Editing a nanobody against a Neobacillus helix-turn-helix transcriptional regulator

Target, the regulator or possibly one domain of it: MDYYSHLDFGKALKKLRKERNLSQEKLADLSGLDRSYISILERNLKLPSLYTILALATGLGIKASEFIMEMEKIQYLIE

Starting nanobody (VHH): EVQLVESGGGLVQPGGSLRLSCAASGSLSGIIRKAWYRQAPGKGRELVAGIEVDDITNYADSVKGRFTISRDNAKNTLYLQMNSLRPEDTAVYYCAFRKLDLVEREIDRYWGQGTLVTVSS

Folding the sequences together gives this model.
């Protein structure tokens, strides 16, 4: 089974960002990334590299493992 | 530690071109963003162009279509090609790298000392 073929990175990123009351601009600043790239990622227009995921987790104040766990929770719930 | 050294600035006539270079050295793993900023006399520092680790580029509206950011990873060098230069492009141009520190879980920011670009008759 291709467990990861249906992961929604953008939904997970947006959920984690909003839970922390962060704008895209503020998350970009905290992650060291550009706001336009945050928007691209939340719309699932690009798959992020590992370093991008790690930077986002840093900006969100969580471990990368927690970010991955959140993506898996969304997949498992099958909204 | 990261060291950044800019070069290629100078005096140029309106409509002219310059190519800026930023040589990077030191511990370069984990760089997630490379960018050019500029600061004109009496103004704050502003983003000119950036390139993300995933090769997504972005430009200030004032330079779109005139400036091009690029990189040569084999030489650890970042470039800014500046065409159709205008007097308002006069500024000190700074190279900036952002590095992910996985141990401290922080984004480290590094700056060069800048190179002056003067666009004048």
């Amino acid at each position: 089974m291709d467990y990861y073929s249906h992961l929604d990175f953008g939904k997970a990123l947006k959920k984690l960002r909003k839970e922390r009351n962060l704008s895209q601009e503020k998350l970009a600043d905290l992650s060291g990334l550009d706001r336009s790239y945050i928007s691209i990622l939340e719309r699932n227009l690009k798959l992020p590299s590992l370093y991008t995921i790690l930077a986002l987790a840093t900006g969100l104040g969580i471990k990368a493992s927690e970010f991955i766990m959140e993506m898996e929770k969304i997949q498992y719930l099958i909204e | 530690e990261v060291q950044l050294v800019e070069s290629g600035g100078g005096l140029v006539q309106p409509g002219g071109s310059l190519r800026l270079s930023c040589a990077a050295s030191g511990s370069l793993s984990g760089i997630i963003r490379k960018a050019w900023y500029r600061q004109a006399p009496g103004k704050g520092r502003e983003l000119v162009a950036g390139i993300e680790v995933d090769d997504i580029t972005n430009y200030a509206d004032s330079v779109k279509g005139r400036f091009t950011i690029s990189r040569d990873n084999a030489k650890n060098t970042l470039y800014l090609q500046m065409n159709s230069l205008r007097p308002e492009d006069t500024a000190v141009y700074y190279c900036a790298f952002r590095k992910l520190d996985l141990v401290e879980r922080e984004i480290d920011r590094y700056w060069g000392q800048g190179t002056l670009v003067t666009v004048s008759s």

The site spanned target helices and loops from Asp29 to Lys63. The binder's CDR1 lay against target Gly32 and Asp34, its CDR2 gathered around target Tyr37, and its CDR3 reached from target Asp29 to the helix bearing Leu54, Ala55 and Thr58. Numbering is sequential along each chain and follows no antibody scheme. Nothing was measured at the bench: every structure and outcome was a computed prediction.

Design 1. For Glu52Met, predicted binding to the target was steady relative to the start. In CDR2, Glu52 had hydrogen-bonded to the backbone of target Asp34 and rested on Tyr37, but sat close to Asp34's negative charge. Methionine lay against target Leu33, Asp34 and Tyr37 with neither the bond nor the repulsion, so gain and loss may have cancelled. The starting design was kept.

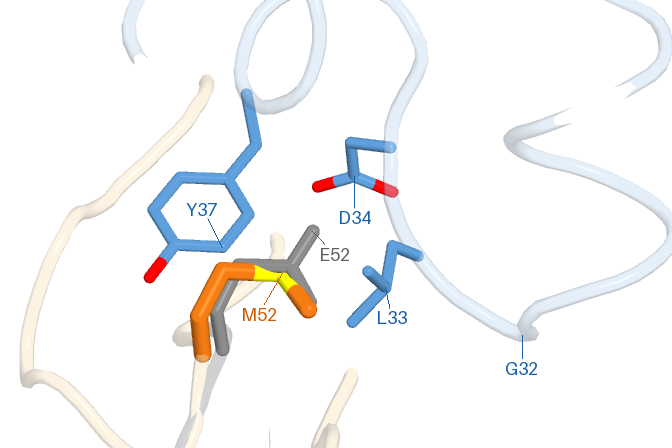
Glu52Met beside target Leu33, Asp34 and Tyr37, with the old side chain gray, the new one orange and target residues blue. Each close-up shows one of several predicted models, with close polar atoms joined by dashes; only those that persist from model to model count as bonds in the text.

Design 2. The Asp54Lys + Glu106Ile variant was predicted to be an impaired binder and was dropped. Asp54 in CDR2 had hydrogen-bonded to target Tyr37, Ser49 and Thr52, while Glu106 in CDR3 had only grazed target Thr58. The variant could not be placed reliably. Lysine cannot accept hydrogen bonds from those hydroxyls, making it the likelier cause, though neither edit was isolated.

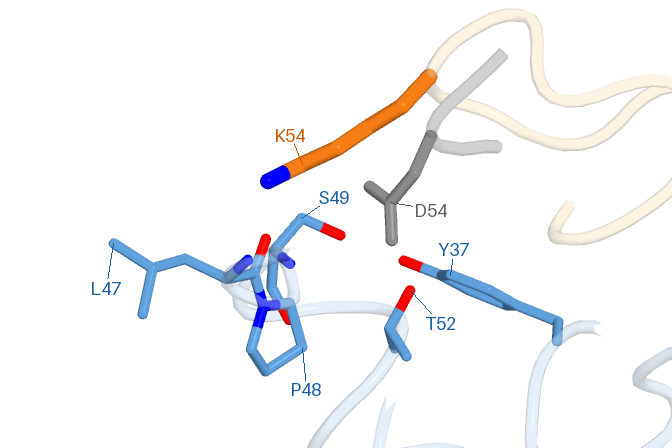
Asp54Lys laid onto the earlier design's pose, with target Tyr37, Ser49 and Thr52.

Design 3. When Asp54Gln + Arg105Glu was applied, computed binding went down, and no dependable bound arrangement emerged. Glutamine can hydrogen-bond, but it is longer than aspartate and uncharged, so it may have fitted the target's hydroxyl cluster poorly. The charge reversal at CDR3 position 105, which had rested against target Lys63, could also have contributed. Neither edit was kept.

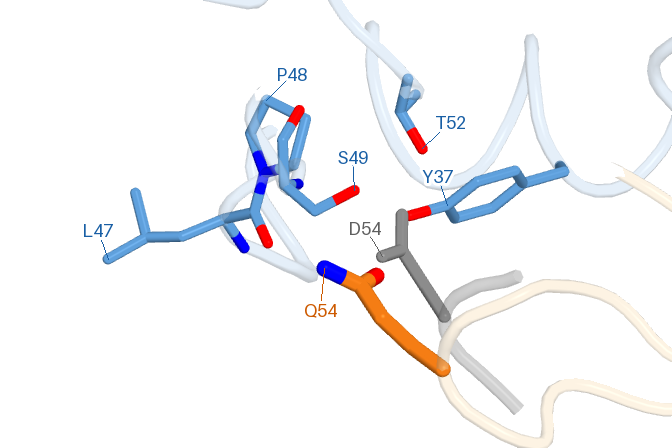
Asp54Gln overlaid on the earlier design's pose, near target Tyr37, Ser49 and Thr52.

Design 4. With Arg33Tyr, predicted affinity improved over the best design so far. Arg33 in CDR1 had lain against target Asp34 and formed a salt bridge with it. Tyrosine kept the contact without the charge pair. The contacts alone did not explain the gain, although a stiffer side chain may cost less to hold in place. Tyr33 was carried forward.

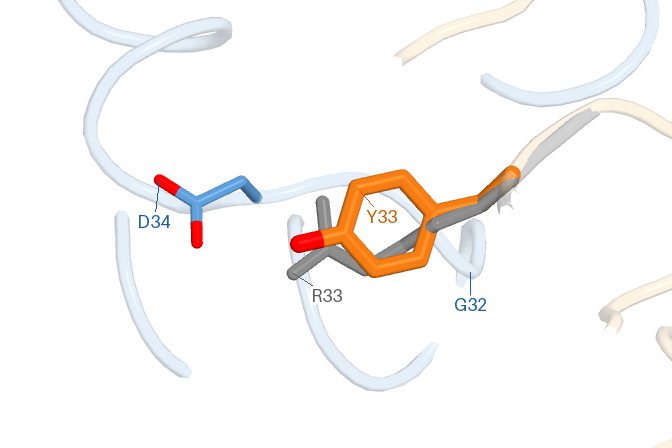
Arg33Tyr with target Gly32 and Asp34.

Design 5. For Ile107Ala, modelled binding was about level. Ile107 in CDR3 had covered target Ser31, Gly32 and Thr58, whereas alanine only brushed Leu30, Ser31 and Gly32. Binder Arg98 moved its hydrogen bond from the backbone of target Gly32 to that of Asp29, where binder Arg109 lost its own. The isoleucine's bulk appeared dispensable, but the edit brought no gain and was left out.

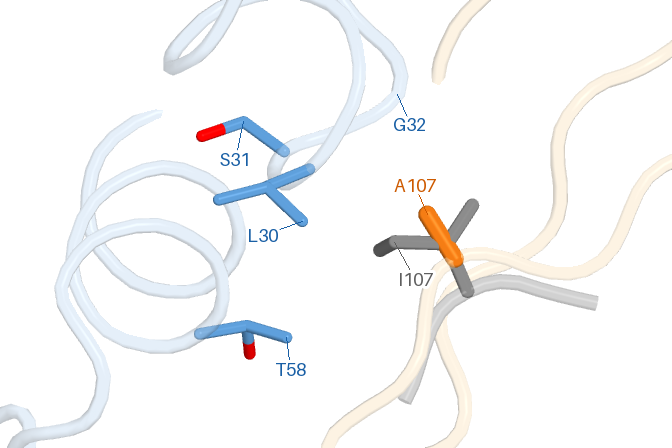
Ile107Ala with target Leu30, Ser31, Gly32 and Thr58.

Design 6. The verdict on Ile32Arg + Tyr33Gln + Asp54Glu + Ile56Thr was a severely impaired binder in prediction. Binder Ile32 had sat on target Gly32, Tyr33 on target Asp34, and Ile56 on target Tyr37 and Lys46. No trustworthy complex was obtained. Making those contacts more polar while lengthening binder Asp54 plausibly disturbed CDR1 and CDR2 together. The set was discarded.

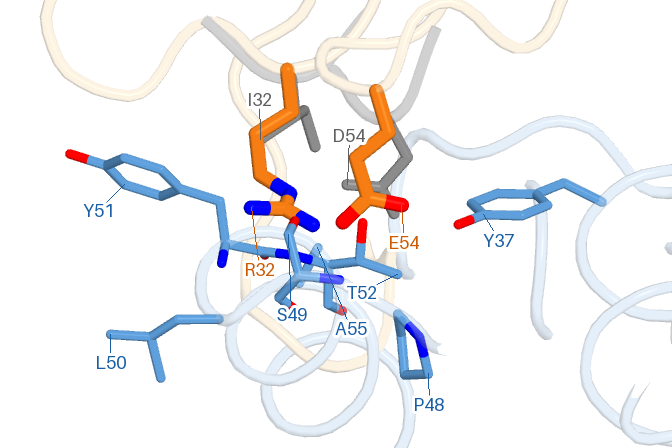
Asp54Glu and Ile32Arg laid onto the earlier design's pose, with target Tyr37, Ser49, Tyr51, Thr52 and Ala55.

Design 7. Applying Gly30Glu sent predicted binding down. Gly30 in CDR1 had made only glancing contact with target Tyr51, and the variant's placement was uncertain. A charged carboxylate may have been poorly suited to lying against that aromatic ring, where it would lose water without gaining a countercharge. Glycine stayed.

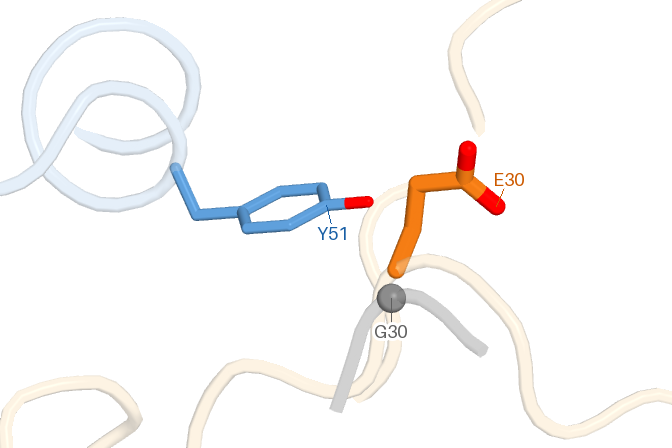
Gly30Glu beside target Tyr51.

Design 8. With Tyr33Phe + Asp54Glu + Arg98Tyr + Arg105Asn, computed affinity was greatly diminished versus the best design so far, and the binding geometry was unresolved. Arg98 in CDR3 had hydrogen-bonded to the backbone of target Gly32. Binder Asp54 had engaged the target's hydroxyl cluster and Ser49 backbone, a fit that glutamate's extra methylene could spoil. Either change might explain the loss, and the other two could not be excluded. None was kept.

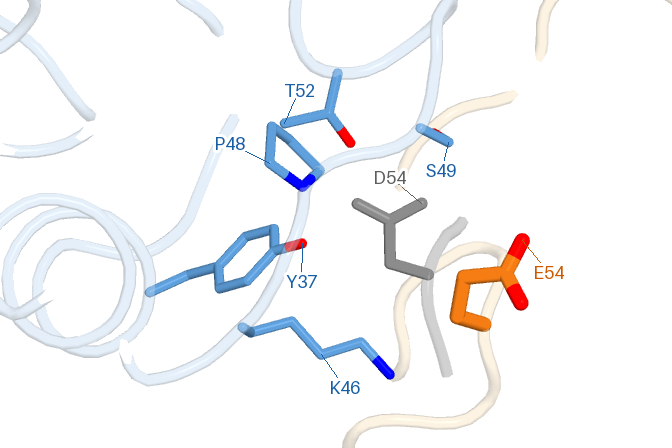
Asp54Glu superposed on the earlier design's pose, with target Tyr37, Lys46, Ser49 and Thr52.

Design 9. For Glu52Asn + Arg105Gln, predicted binding was higher. Binder Asn52 kept contact with target Tyr37, gave up Leu33 and the Asp34 backbone bond, and carried no charge beside that acid. Binder Arg105 had skimmed target Thr58, Ile62 and Lys63, whereas glutamine settled on Thr58 and hydrogen-bonded to the Ile62 backbone. Binder Val53 also gained contact with target Tyr51. Either edit could have helped, and both were carried forward.

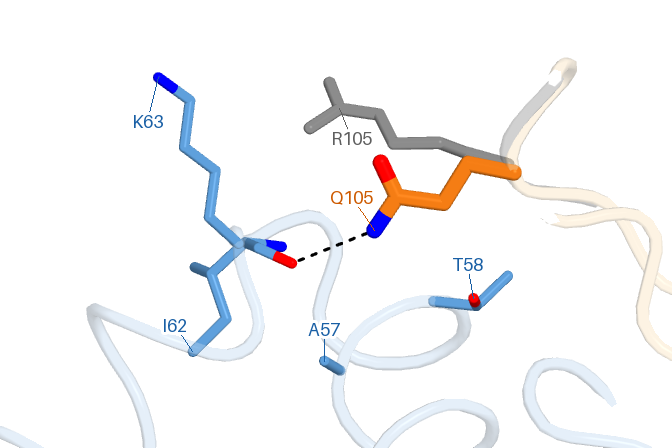
Arg105Gln with target Ala57, Thr58, Ile62 and Lys63.

Design 10. The Ile32Asn + Ile56Ala + Leu102Phe + Ile107Ser variant was modelled as a far poorer binder, with no reliable docked position. An isoleucine in each CDR became smaller or polar, while the leucine on target Leu54 became a bulkier ring. Loss of nonpolar cover over target Gly32, Tyr37 and Thr58 was a plausible cause, though blame could not be divided. The edits were dropped.

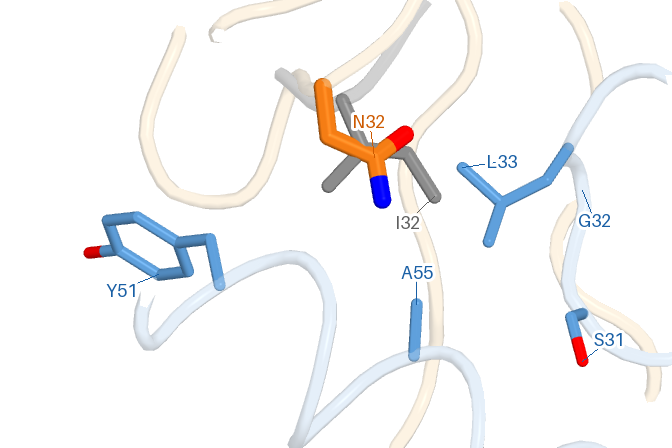
Ile32Asn laid onto the earlier design's pose, with target Gly32, Leu33, Tyr51 and Ala55.

Design 11. When Ile107Phe was applied, expected binding fell sharply, and the complex could not be modelled with confidence. The isoleucine had fitted against target Ser31, Gly32 and Thr58. Since alanine had been tolerated here, the likely problem was a rigid ring too large for the space. Binder Ile107 remained.

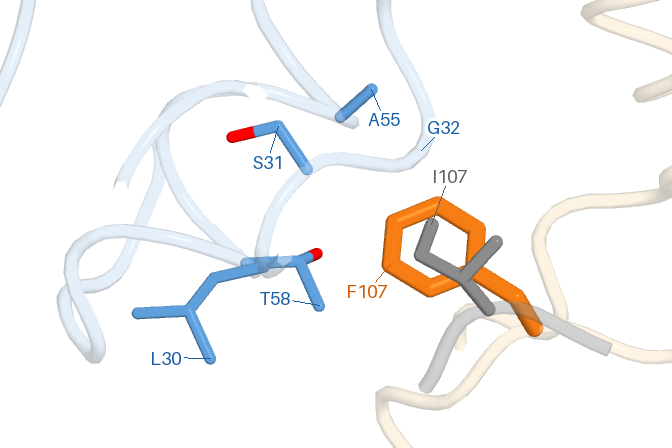
Ile107Phe with target Ser31, Gly32, Ala55 and Thr58.

Design 12. With Gly30Ile + Ile56Phe, predicted affinity rose above that of the best design so far. Binder Ile30 lay against target Tyr51, which glycine had scarcely reached. In CDR2, Phe56 kept target Tyr37 and exchanged Lys46 for Ser36 and Ile40. Binder Ile32 gained target Ala55, while binder Tyr33 lost contact with target Asp34. Added nonpolar surface against the two target tyrosines probably helped, and the pair was carried forward together.

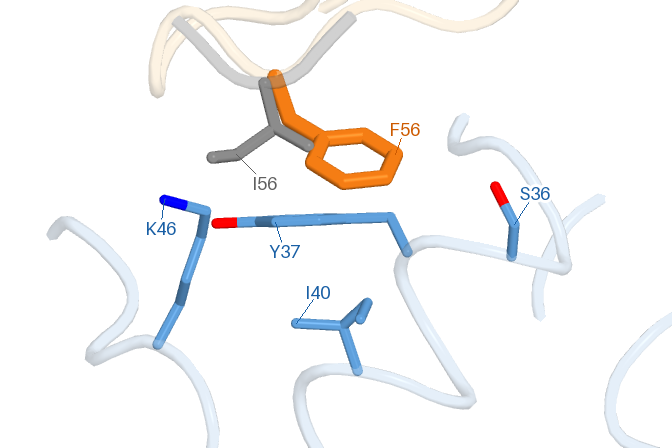
Ile56Phe with target Ser36, Tyr37, Ile40 and Lys46.

Design 13. For Glu104Arg + Gln105Arg, computed binding held steady. CDR3 position 104 had no lasting target contact in either form. Binder Arg105 lacked glutamine's bond to target Ile62 and touched that region only lightly. Binder Arg98 and Arg109 lost their backbone bonds too, perhaps offset by new contacts from binder Tyr33 to target Asp34 and from binder Ile107 to target Ala55. The pair was not adopted.

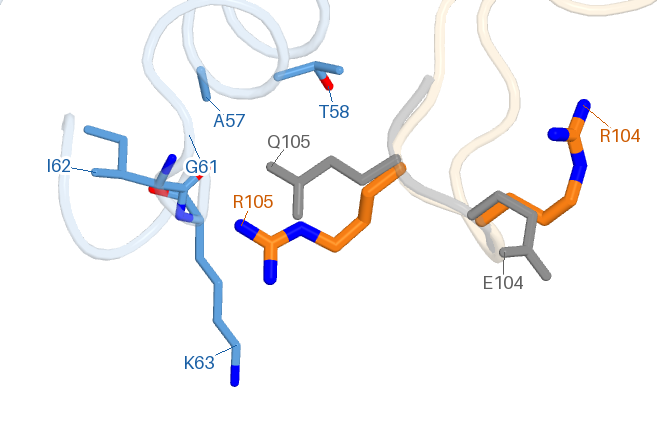
Gln105Arg and Glu104Arg with target Thr58, Gly61, Ile62 and Lys63.

Design 14. The prediction for Asn52Glu + Gln105Arg was a much weaker binder. This reversal of design 9 restored binder Glu52's contacts with target Leu33 and the Asp34 backbone, and removed the bond to target Ile62. Because Arg105 had been tolerated in design 13, albeit alongside another edit, suspicion fell on Glu52 and its charge near target Asp34. Charge was probably not the whole story, as uncharged methionine had brought no gain in the starting design. Asn52 and Gln105 stayed.

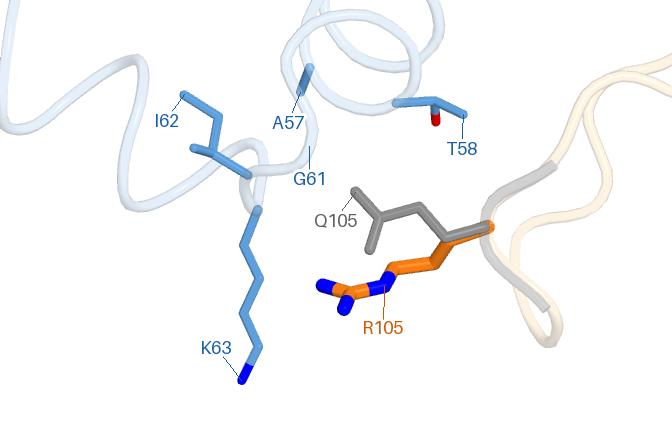
Gln105Arg with target Thr58, Gly61, Ile62 and Lys63.

Design 15. Applying Leu102Ala + Glu104Arg + Glu106Val + Asp108Tyr sent predicted binding up. Within CDR3, Ala102 still rested on target Leu54, Val106 still only grazed target Thr58, and positions 104 and 108 made no persistent contact before or after. The contacts therefore did not explain the gain. Removing three acids may have changed the loop's shape or eased its approach to the target's acidic residues. All four edits were carried forward.

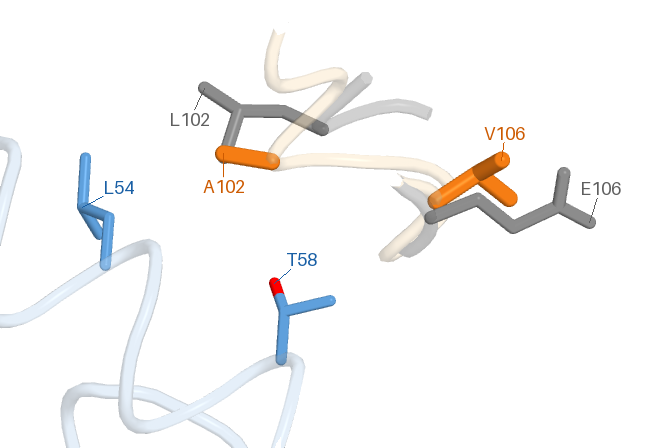
Leu102Ala and Glu106Val with target Leu54 and Thr58.

Design 16. With Ile30Phe + Arg98Glu + Ile107Leu + Arg109Asn, modelled affinity dropped far below that of the best design so far. Binder Phe30 kept target Tyr51, but Leu107 held only target Ser31, and binder Ile32 lost target Ala55. Glu98 stayed on target Gly32 without the backbone bond, and Asn109 lost both the salt bridge and the backbone bond to target Asp29. Arginine suits carbonyls and carboxylates, so losing both arginines probably mattered, though this was not isolated. The set was rejected.

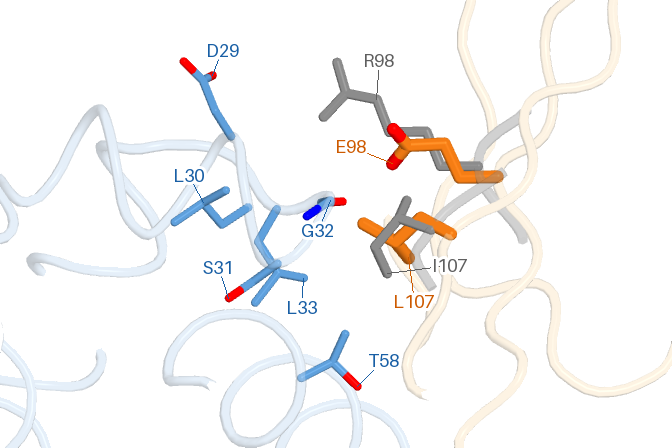
Ile107Leu and Arg98Glu with target Asp29, Ser31, Gly32 and Thr58.

Design 17. For Arg98Gly + Gln105Asn, predicted binding was far lower. Binder Gly98 no longer held target Gly32, and the shorter Asn105 bonded to target Thr58 instead of the Ile62 backbone. Binder Leu100, Ala102 and Ile107 lost target Ala55, Leu54 and Gly32, respectively, suggesting that CDR3 had shifted. New contacts from binder Tyr33, Phe56 and Ile107 evidently did not compensate. Neither edit was kept.

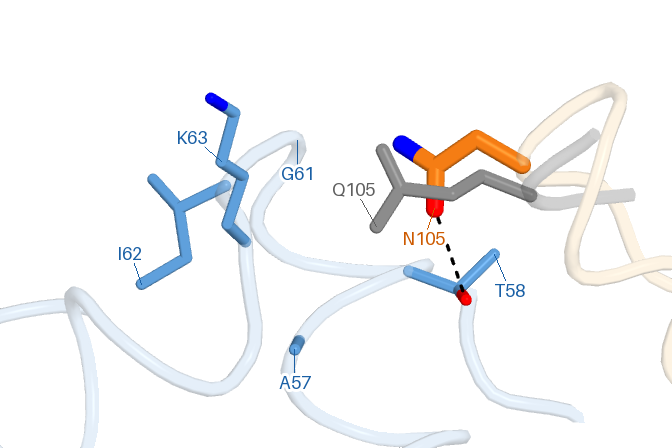
Gln105Asn with target Thr58, Gly61, Ile62 and Lys63.

Design 18. The Asn58His variant was predicted to be an equivalent binder. Asn58 in CDR2 had touched and hydrogen-bonded to target Asp34. Histidine kept the contact without the bond, and binder Ile32 lost target Ala55. That hydrogen bond seemed to contribute little on balance, but with no gain the asparagine stayed.

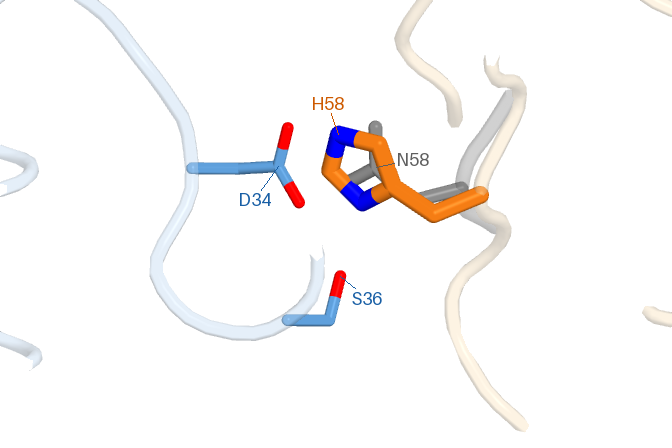
Asn58His with target Asp34 and Ser36.

The best design overall was design 15, predicted to bind far better than the start and with a confidently modelled interface. It carried Gly30Ile + Arg33Tyr + Glu52Asn + Ile56Phe + Leu102Ala + Glu104Arg + Arg105Gln + Glu106Val + Asp108Tyr.

Final sequence: EVQLVESGGGLVQPGGSLRLSCAASGSLSIIIYKAWYRQAPGKGRELVAGINVDDFTNYADSVKGRFTISRDNAKNTLYLQMNSLRPEDTAVYYCAFRKLDAVRQVIYRYWGQGTLVTVSS

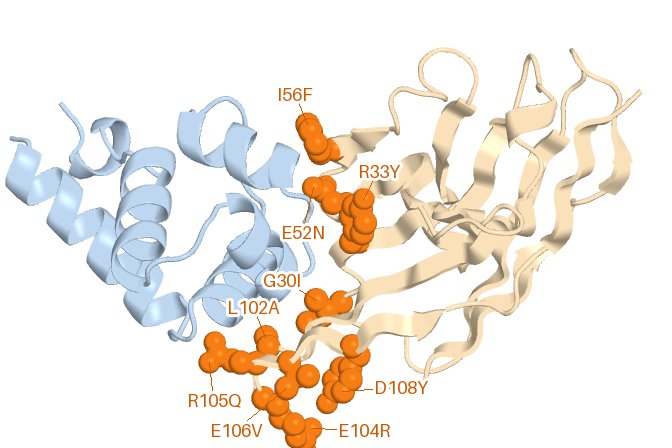
The whole final complex, target pale blue and binder pale orange, with side chains that differ from the start as orange spheres.

The predictions favored a short acid at binder position 54, facing target Tyr37, Ser49 and Thr52, and arginines at 98 and 109 for the target's Gly32 backbone and Asp29. Every replacement of these fared worse, though always alongside other edits. Around them, the predictions favored nonpolar binder residues: Ile30 and Val53 on target Tyr51, Ile32 on target Gly32 and Ala55, Phe56 on target Tyr37 and Ile40, and Leu100 and Ala102 on target Leu54. Tyrosine was preferred to arginine at binder position 33. Neutral amides at 52 and 105 were favored as a pair, and a less acidic CDR3 as part of a group of edits. They disfavored glutamate at binder position 30 and probably at 52, a phenyl ring at 107, where isoleucine or alanine sufficed, and making several nonpolar contacts polar at once.